Biochemist: A phenylalanine sits on a strand in the middle of this site, with helices and loops around it. The target is 3-hydroxyacyl-CoA dehydrogenase from Klebsiella pneumoniae: MNVAVIGAGVMGTGVAHNMAQYGISTNVVDISQSQLDKCRQMIEANLRLYNYHPQHKKKTHSTAEIMENIRFTTELDDIVECDLVIENITEDIEKKNALYTRMNTICGASTVFGVNTSAISITALSN

The starting design is an 81-residue minibinder: GTITIELYRRRKKDGRIVYVDIKLNDGDEEEREVLAEAIEKIREAVKNLSLAEQLLEIFRILREIQKKKFPDKRIIFIFRN

A model of the two together, with the target as the first chain:
Amino acid sequence: MNVAVIGAGVMGTGVAHNMAQYGISTNVVDISQSQLDKCRQMIEANLRLYNYHPQHKKKTHSTAEIMENIRFTTELDDIVECDLVIENITEDIEKKNALYTRMNTICGASTVFGVNTSAISITALSN
Amino acid sequence: GTITIELYRRRKKDGRIVYVDIKLNDGDEEEREVLAEAIEKIREAVKNLSLAEQLLEIFRILREIQKKKFPDKRIIFIFRN
């Protein structure tokens, strides 16, 4: 199973970290390479903190193995084979609508989209 | 077409997320009946899971139904706060 996380902010970093810990192939997409670098650093740091407490029994994966499950990219087209796309970009209706148009074009019909929004209507993706 | 499912979340004091409501925005009565069981499974799944676990469980439940009953429709789920 392949997952894409759009937006490498705090929410996207948390989602990517946890997906990778479950052994899920994860693609983190952001237009900013510096945000991707921060995301990678935060996940690595969090994983090393977990390993510092060795009473956690039965770890299935090392930090390096977990990080191998994560791809970082600035290219949205890399989500083409993903089964689940979770979107966490800025709460901006024009940017979100443009993103959903592109994602809908890239991904096949079976791909499930997950959206975080409190106020924005996700209109007309099926038009 | 698209099937849109809205998840209204509420956080308890202990940090657990408690499902408040799930709303199906698109679909006729037949589609709603098929999705009703999926919606109940989602409601139970979100009570004691981390965000990532909730997303995975929601995906598994919805993908199975999509493949069996709605192969030509995209499913979108929306977290509303």

How do they meet?

Structural biologist: The binder's third strand pairs with the target strand carrying that phenylalanine, F113, and its second helix lies against a largely hydrophobic surface nearby. All structures and outcomes here are computed, not measured.

Biochemist: What does R9K+F77Y in the binder do to complex formation?

Structural biologist: It is predicted to be disfavoured. Binder Y77 keeps the strand pairing but loses the phenylalanine's packing against target L84, F113 and G114, perhaps because a hydroxyl suits that greasy spot poorly. K9, in the binder's first strand, only grazes target M11.

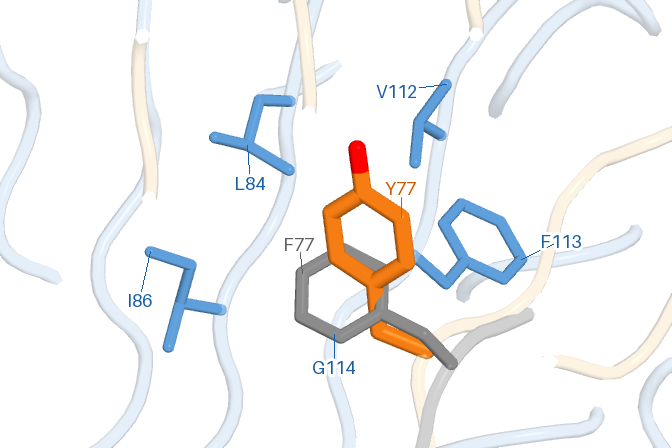
F77Y beside target L84, V112, F113 and G114, with the old side chain gray, the new one orange and target residues blue. The close-ups each come from a single predicted structure, whose polar contacts are dashed; some don't hold up in repeat predictions, and the text doesn't count them.

Biochemist: Is predicted binding stronger or weaker with F59Y+R74A?

Structural biologist: Much weaker. R74, on the binder's third strand, hydrogen-bonds to the target backbone at N104, C107, G108 and T111, and alanine loses all of that. The helix's Y59 keeps the old ring's contacts, although binder R63 loses its salt bridge to target D83.

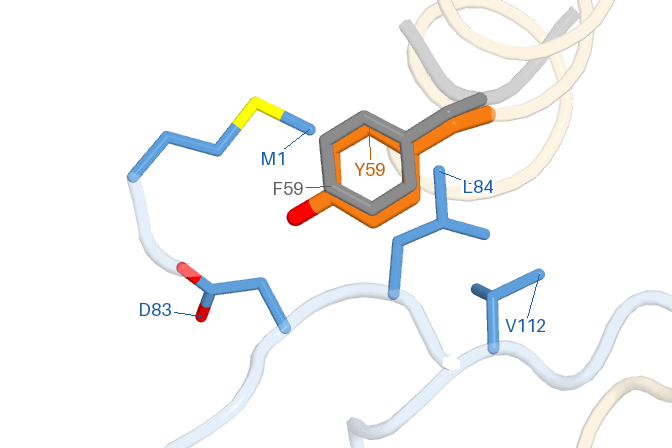
F59Y among target M1, D83, L84 and V112.

Biochemist: Is R63K+R74E expected to bind worse?

Structural biologist: Yes, far worse. The binder cannot be placed reliably, so there are no new contacts to read. Glutamate would plausibly repel the backbone oxygens that accept arginine's hydrogen bonds.

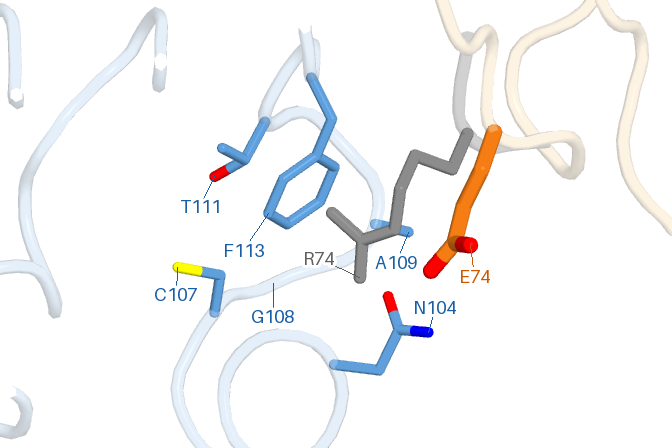
R74E with target N104, C107, G108 and T111.

Biochemist: Does L51P+E53D count as a gain in binding?

Structural biologist: No, it is predicted to be neutral. In the binder's helix, the shorter D53 keeps the hydrogen bond to target Y22 but stops packing against it, and P51 gives up only faint contact with target M11 and V15. The starting design remains the parent sequence.

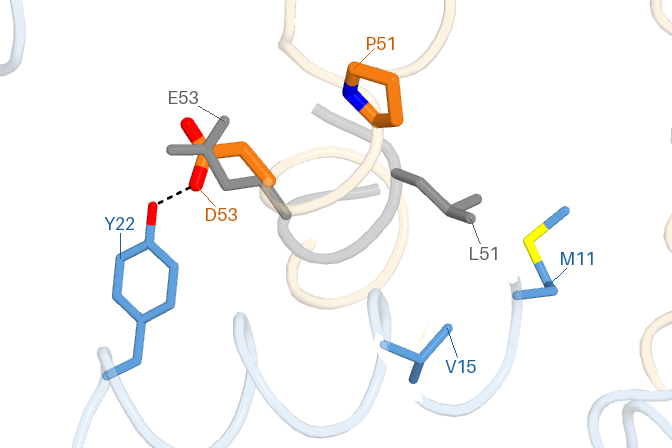
L51P+E53D near target M11, V15 and Y22.

Biochemist: How should L56F+F79V affect complex formation?

Structural biologist: It is predicted to be about unaffected. Binder F56 covers target M1, M19 and I24 as leucine does. V79 loses packing against target N116 but keeps the backbone bonds to V115 and T117, which need no aromatic ring. Elsewhere the helix gains some contacts and loses others.

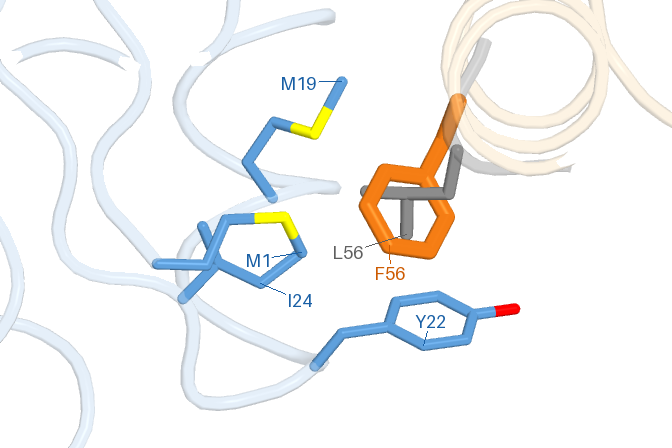
L56F against target M1, M19, Y22 and I24.

Biochemist: Stronger or weaker for R74L+R80K?

Structural biologist: Much weaker, by prediction. Binder L74 still touches target F113, but its side chain cannot donate hydrogen bonds. Further along the strand, K80 rests against target I122 and loses arginine's bond to the I120 backbone.

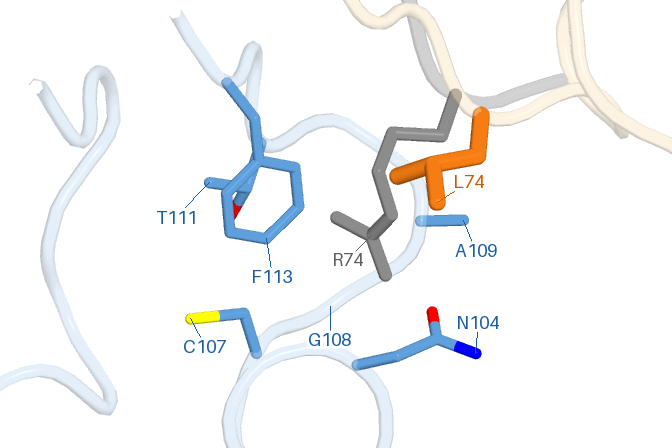
R74L beside target N104, T111 and F113.

Biochemist: Would L55H+F59Y bind worse?

Structural biologist: No, it is predicted to bind better, and it becomes the parent sequence. In the helix, H55 keeps contact with target I86 but leaves V15 and M19, while Y59 retains target M1, D83, L84 and V112. Binder Q66 gains a bond to the backbone of target A109, and binder R63 loses its salt bridge. These contacts don't readily explain the gain, and neither change can be credited alone.

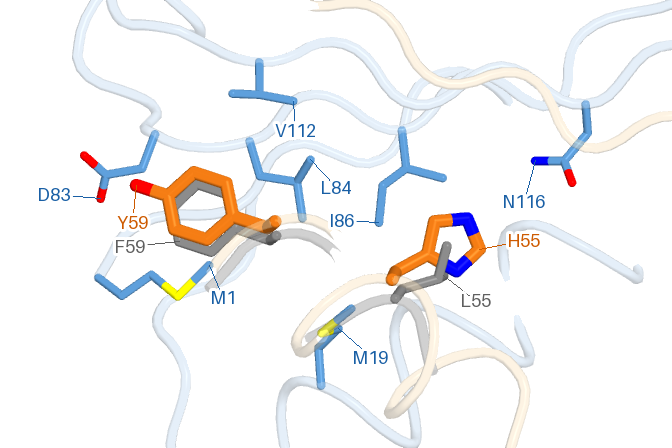
L55H+F59Y among target M1, M19, D83, L84, I86 and V112.

Biochemist: On that parent sequence, is A52F+R74H a gain-of-binding variant?

Structural biologist: No, it shows a large predicted loss. F52 extends the helix's contact from target N18 to M19 and Y22. Binder H74 still bonds to target N104 but loses the backbone network, probably because histidine lacks arginine's reach.

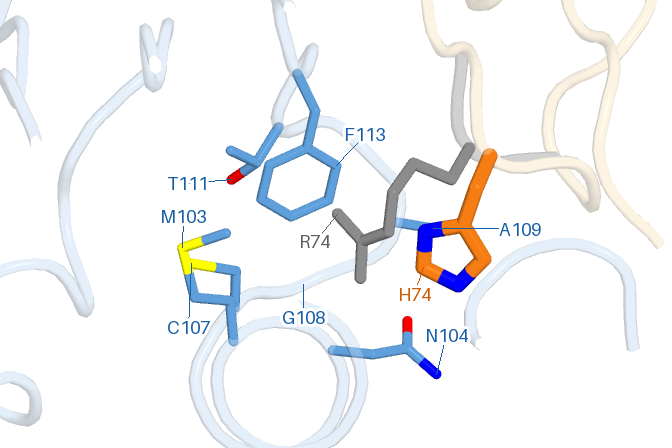
R74H with target N104, C107, G108, A109 and T111.

Biochemist: What is the forecast for the complex with Y59E+R74G?

Structural biologist: Formation is predicted to be strongly disfavoured, with no dependable arrangement of the chains. Glycine removes the binder's hydrogen-bonding side chain at 74, and glutamate replaces a ring lying against target D83, where like charges may repel.

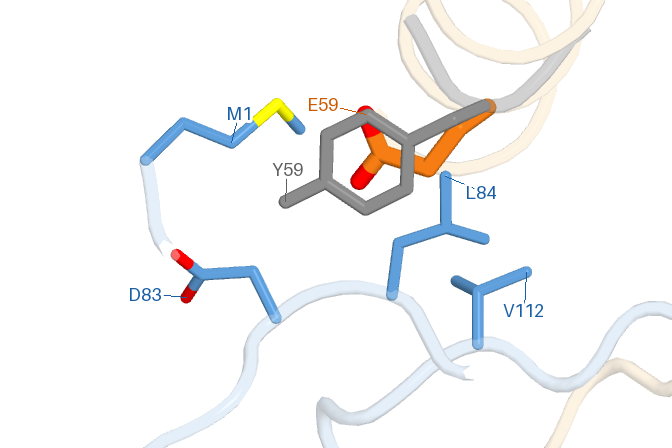
Y59E near target M1, D83, L84 and V112.

Biochemist: Which word fits L56R+R80L, stronger or weaker?

Structural biologist: Weaker, by a wide predicted margin. Binder R56 loses target M19 and brings a charge to hydrophobic M1 and I24. Binder L80 touches target T117 but cannot keep the bond to I120. Either could be costly.

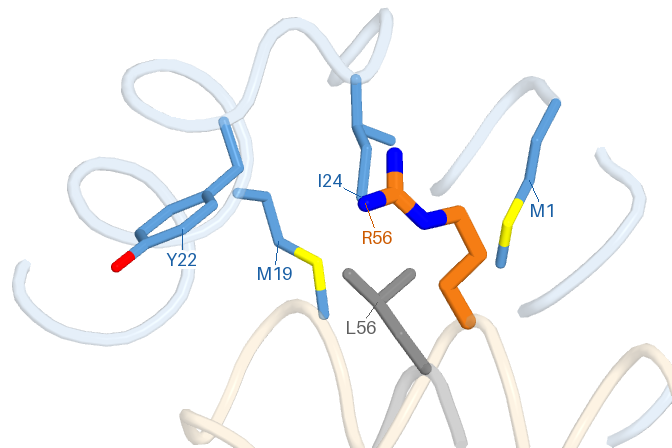
L56R beside target M1, M19, Y22 and I24.

Biochemist: Is H55L+I76R going to bind worse?

Structural biologist: No, about equally in the prediction, so the parent sequence stays. Binder L55 regains target V15 and M19. On the strand, R76 keeps target F113, trades L125 for Y100 and V115, and bonds to the S126 backbone. Its long aliphatic stem may stand in for isoleucine.

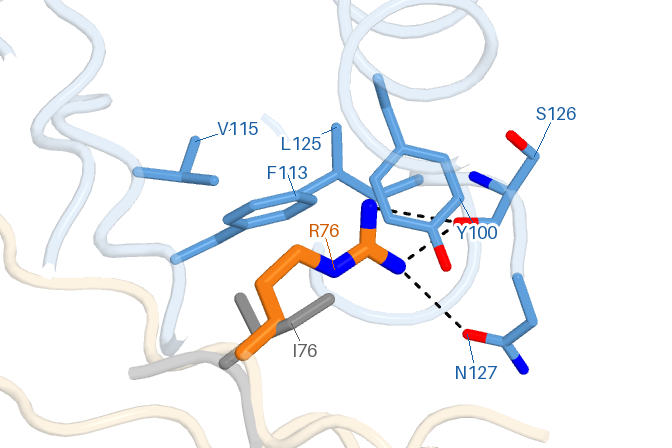
I76R among target Y100, F113, V115, L125 and S126.

Biochemist: Does D14N+R74E gain binding?

Structural biologist: No, predicted binding falls sharply, and no trustworthy complex emerges. Binder D14 lies in a loop without lasting target contact, so the charge reversal at 74 is the likely cause.

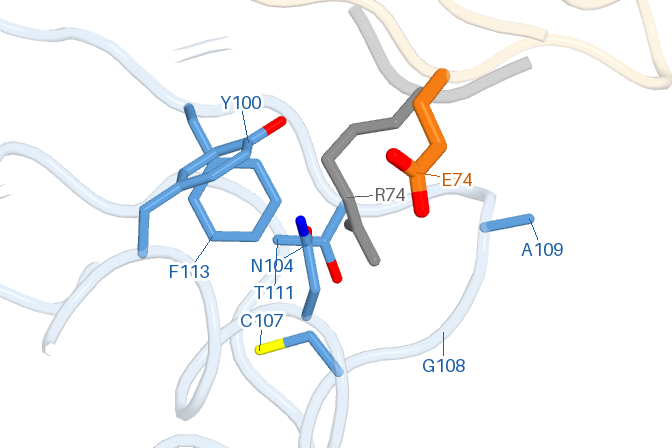
R74E near target Y100, N104, C107, G108 and T111.

Biochemist: How does complex formation fare with A52D+R80P?

Structural biologist: It is predicted to be strongly disfavoured. Binder D52 adds a hydrogen bond to target N18, but P80 loses the bond to target I120 and only brushes T117. Proline also lacks a backbone NH and may distort the end of the strand.

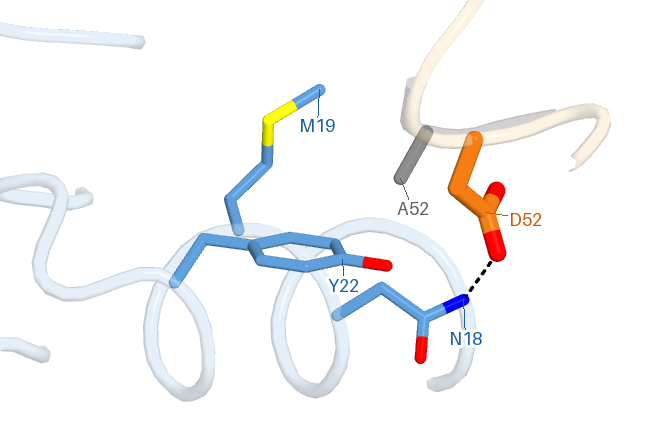
A52D beside target N18, M19 and Y22.

Biochemist: Does F79Y+R80F come out stronger or weaker?

Structural biologist: Weaker, as modelled. Binder Y79 preserves the strand pairing and the contact with target N116. F80 lies against target T117 without bonding to I120, which suggests that the missing arginine is the problem.

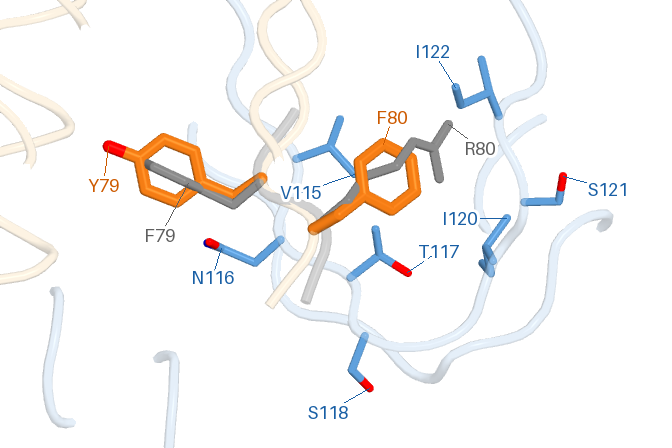
F79Y+R80F along target V115, N116, T117 and I120.

Biochemist: Should R74T+I76Q bind worse?

Structural biologist: Yes, it is predicted to be far worse. Both new side chains touch target F113, but Q76 loses target L125, and T74 makes none of arginine's hydrogen bonds. A short polar group seems unable to span that loop.

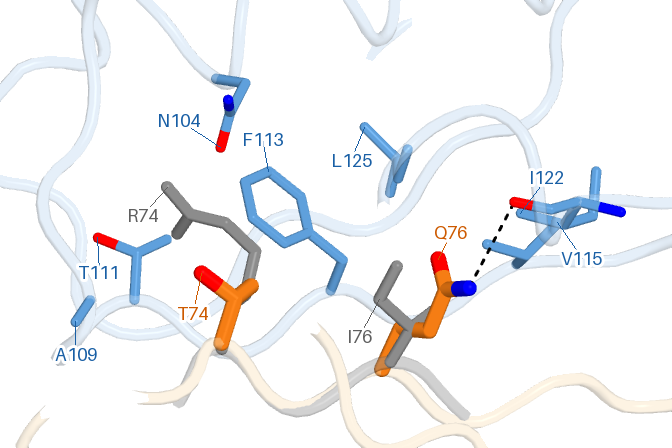
R74T+I76Q with target N104, T111, F113 and L125.

Biochemist: Would you class Q66N+R74N as gaining binding?

Structural biologist: No, the computed loss is large, and the binder's placement is uncertain. Asparagine is shorter than either residue it replaces, so it may fall short of both target A109, the partner of binder Q66, and the backbone that binder R74 holds.

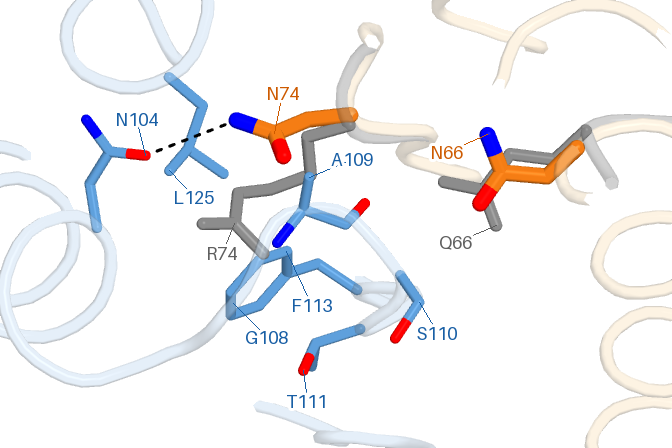
Q66N+R74N near target N104, G108, A109, S110 and T111.

Biochemist: What does N25V+R63K do to complex formation?

Structural biologist: It is predicted to be favoured, and this variant becomes the parent sequence. In the helix, K63 hydrogen-bonds to the backbone of target S110, which arginine only rests against. Binder R80 adds a bond to the backbone of target T117, and binder T2 meets target S126. V25 sits in a binder loop with no persistent target contact, though an indirect contribution remains possible.

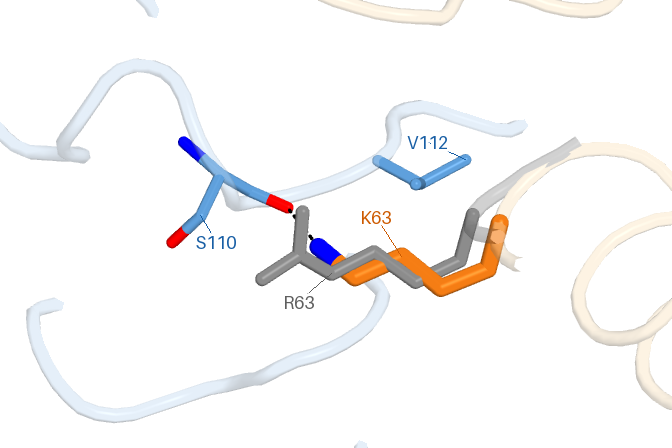
R63K beside target S110 and V112.

Biochemist: Which design is best overall?

Structural biologist: The one carrying N25V+L55H+F59Y+R63K, which has a confidently modelled interface and is predicted to bind far better than the start: GTITIELYRRRKKDGRIVYVDIKLVDGDEEEREVLAEAIEKIREAVKNLSLAEQHLEIYRILKEIQKKKFPDKRIIFIFRN

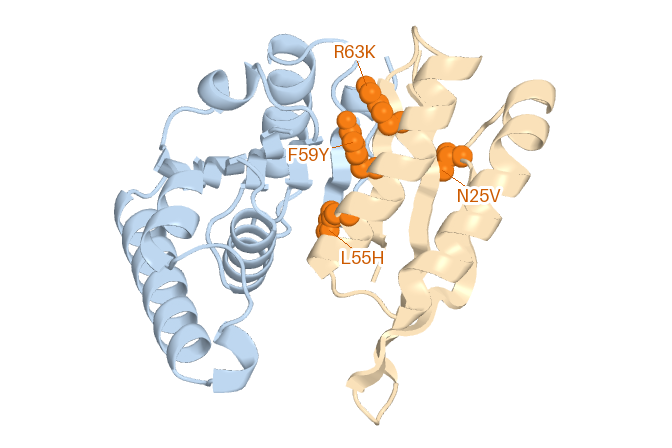
The whole final complex, with the target pale blue, the binder pale orange and side chains that differ from the start as orange spheres.

Biochemist: So what does this target want from a binder?

Structural biologist: The predictions favour a strand that pairs with target F113, V115 and T117 through binder positions 75, 77 and 79, with an arginine at each end. R74 donates hydrogen bonds to the target backbone between N104 and T111, and R80 reaches target T117 and I120. Every variant replacing either arginine fares worse, although each carries a second change. Between them, phenylalanine appears preferable to tyrosine at 77, while arginine at 76 and valine at 79 seem tolerated.

On the binder's helix, the predictions favour a hydrophobic residue at 56, histidine at 55 together with tyrosine at 59, and lysine at 63, whose gain comes alongside valine at loop position 25. Either acidic residue at 53 can bond to target Y22. Charge at 56 or 59 and aspartate or phenylalanine at 52 appear only in poor variants that also lose an arginine, so their own cost is uncertain. Above all, the predictions argue against short, acidic or hydrophobic side chains at 74, and against proline or hydrophobic ones at 80.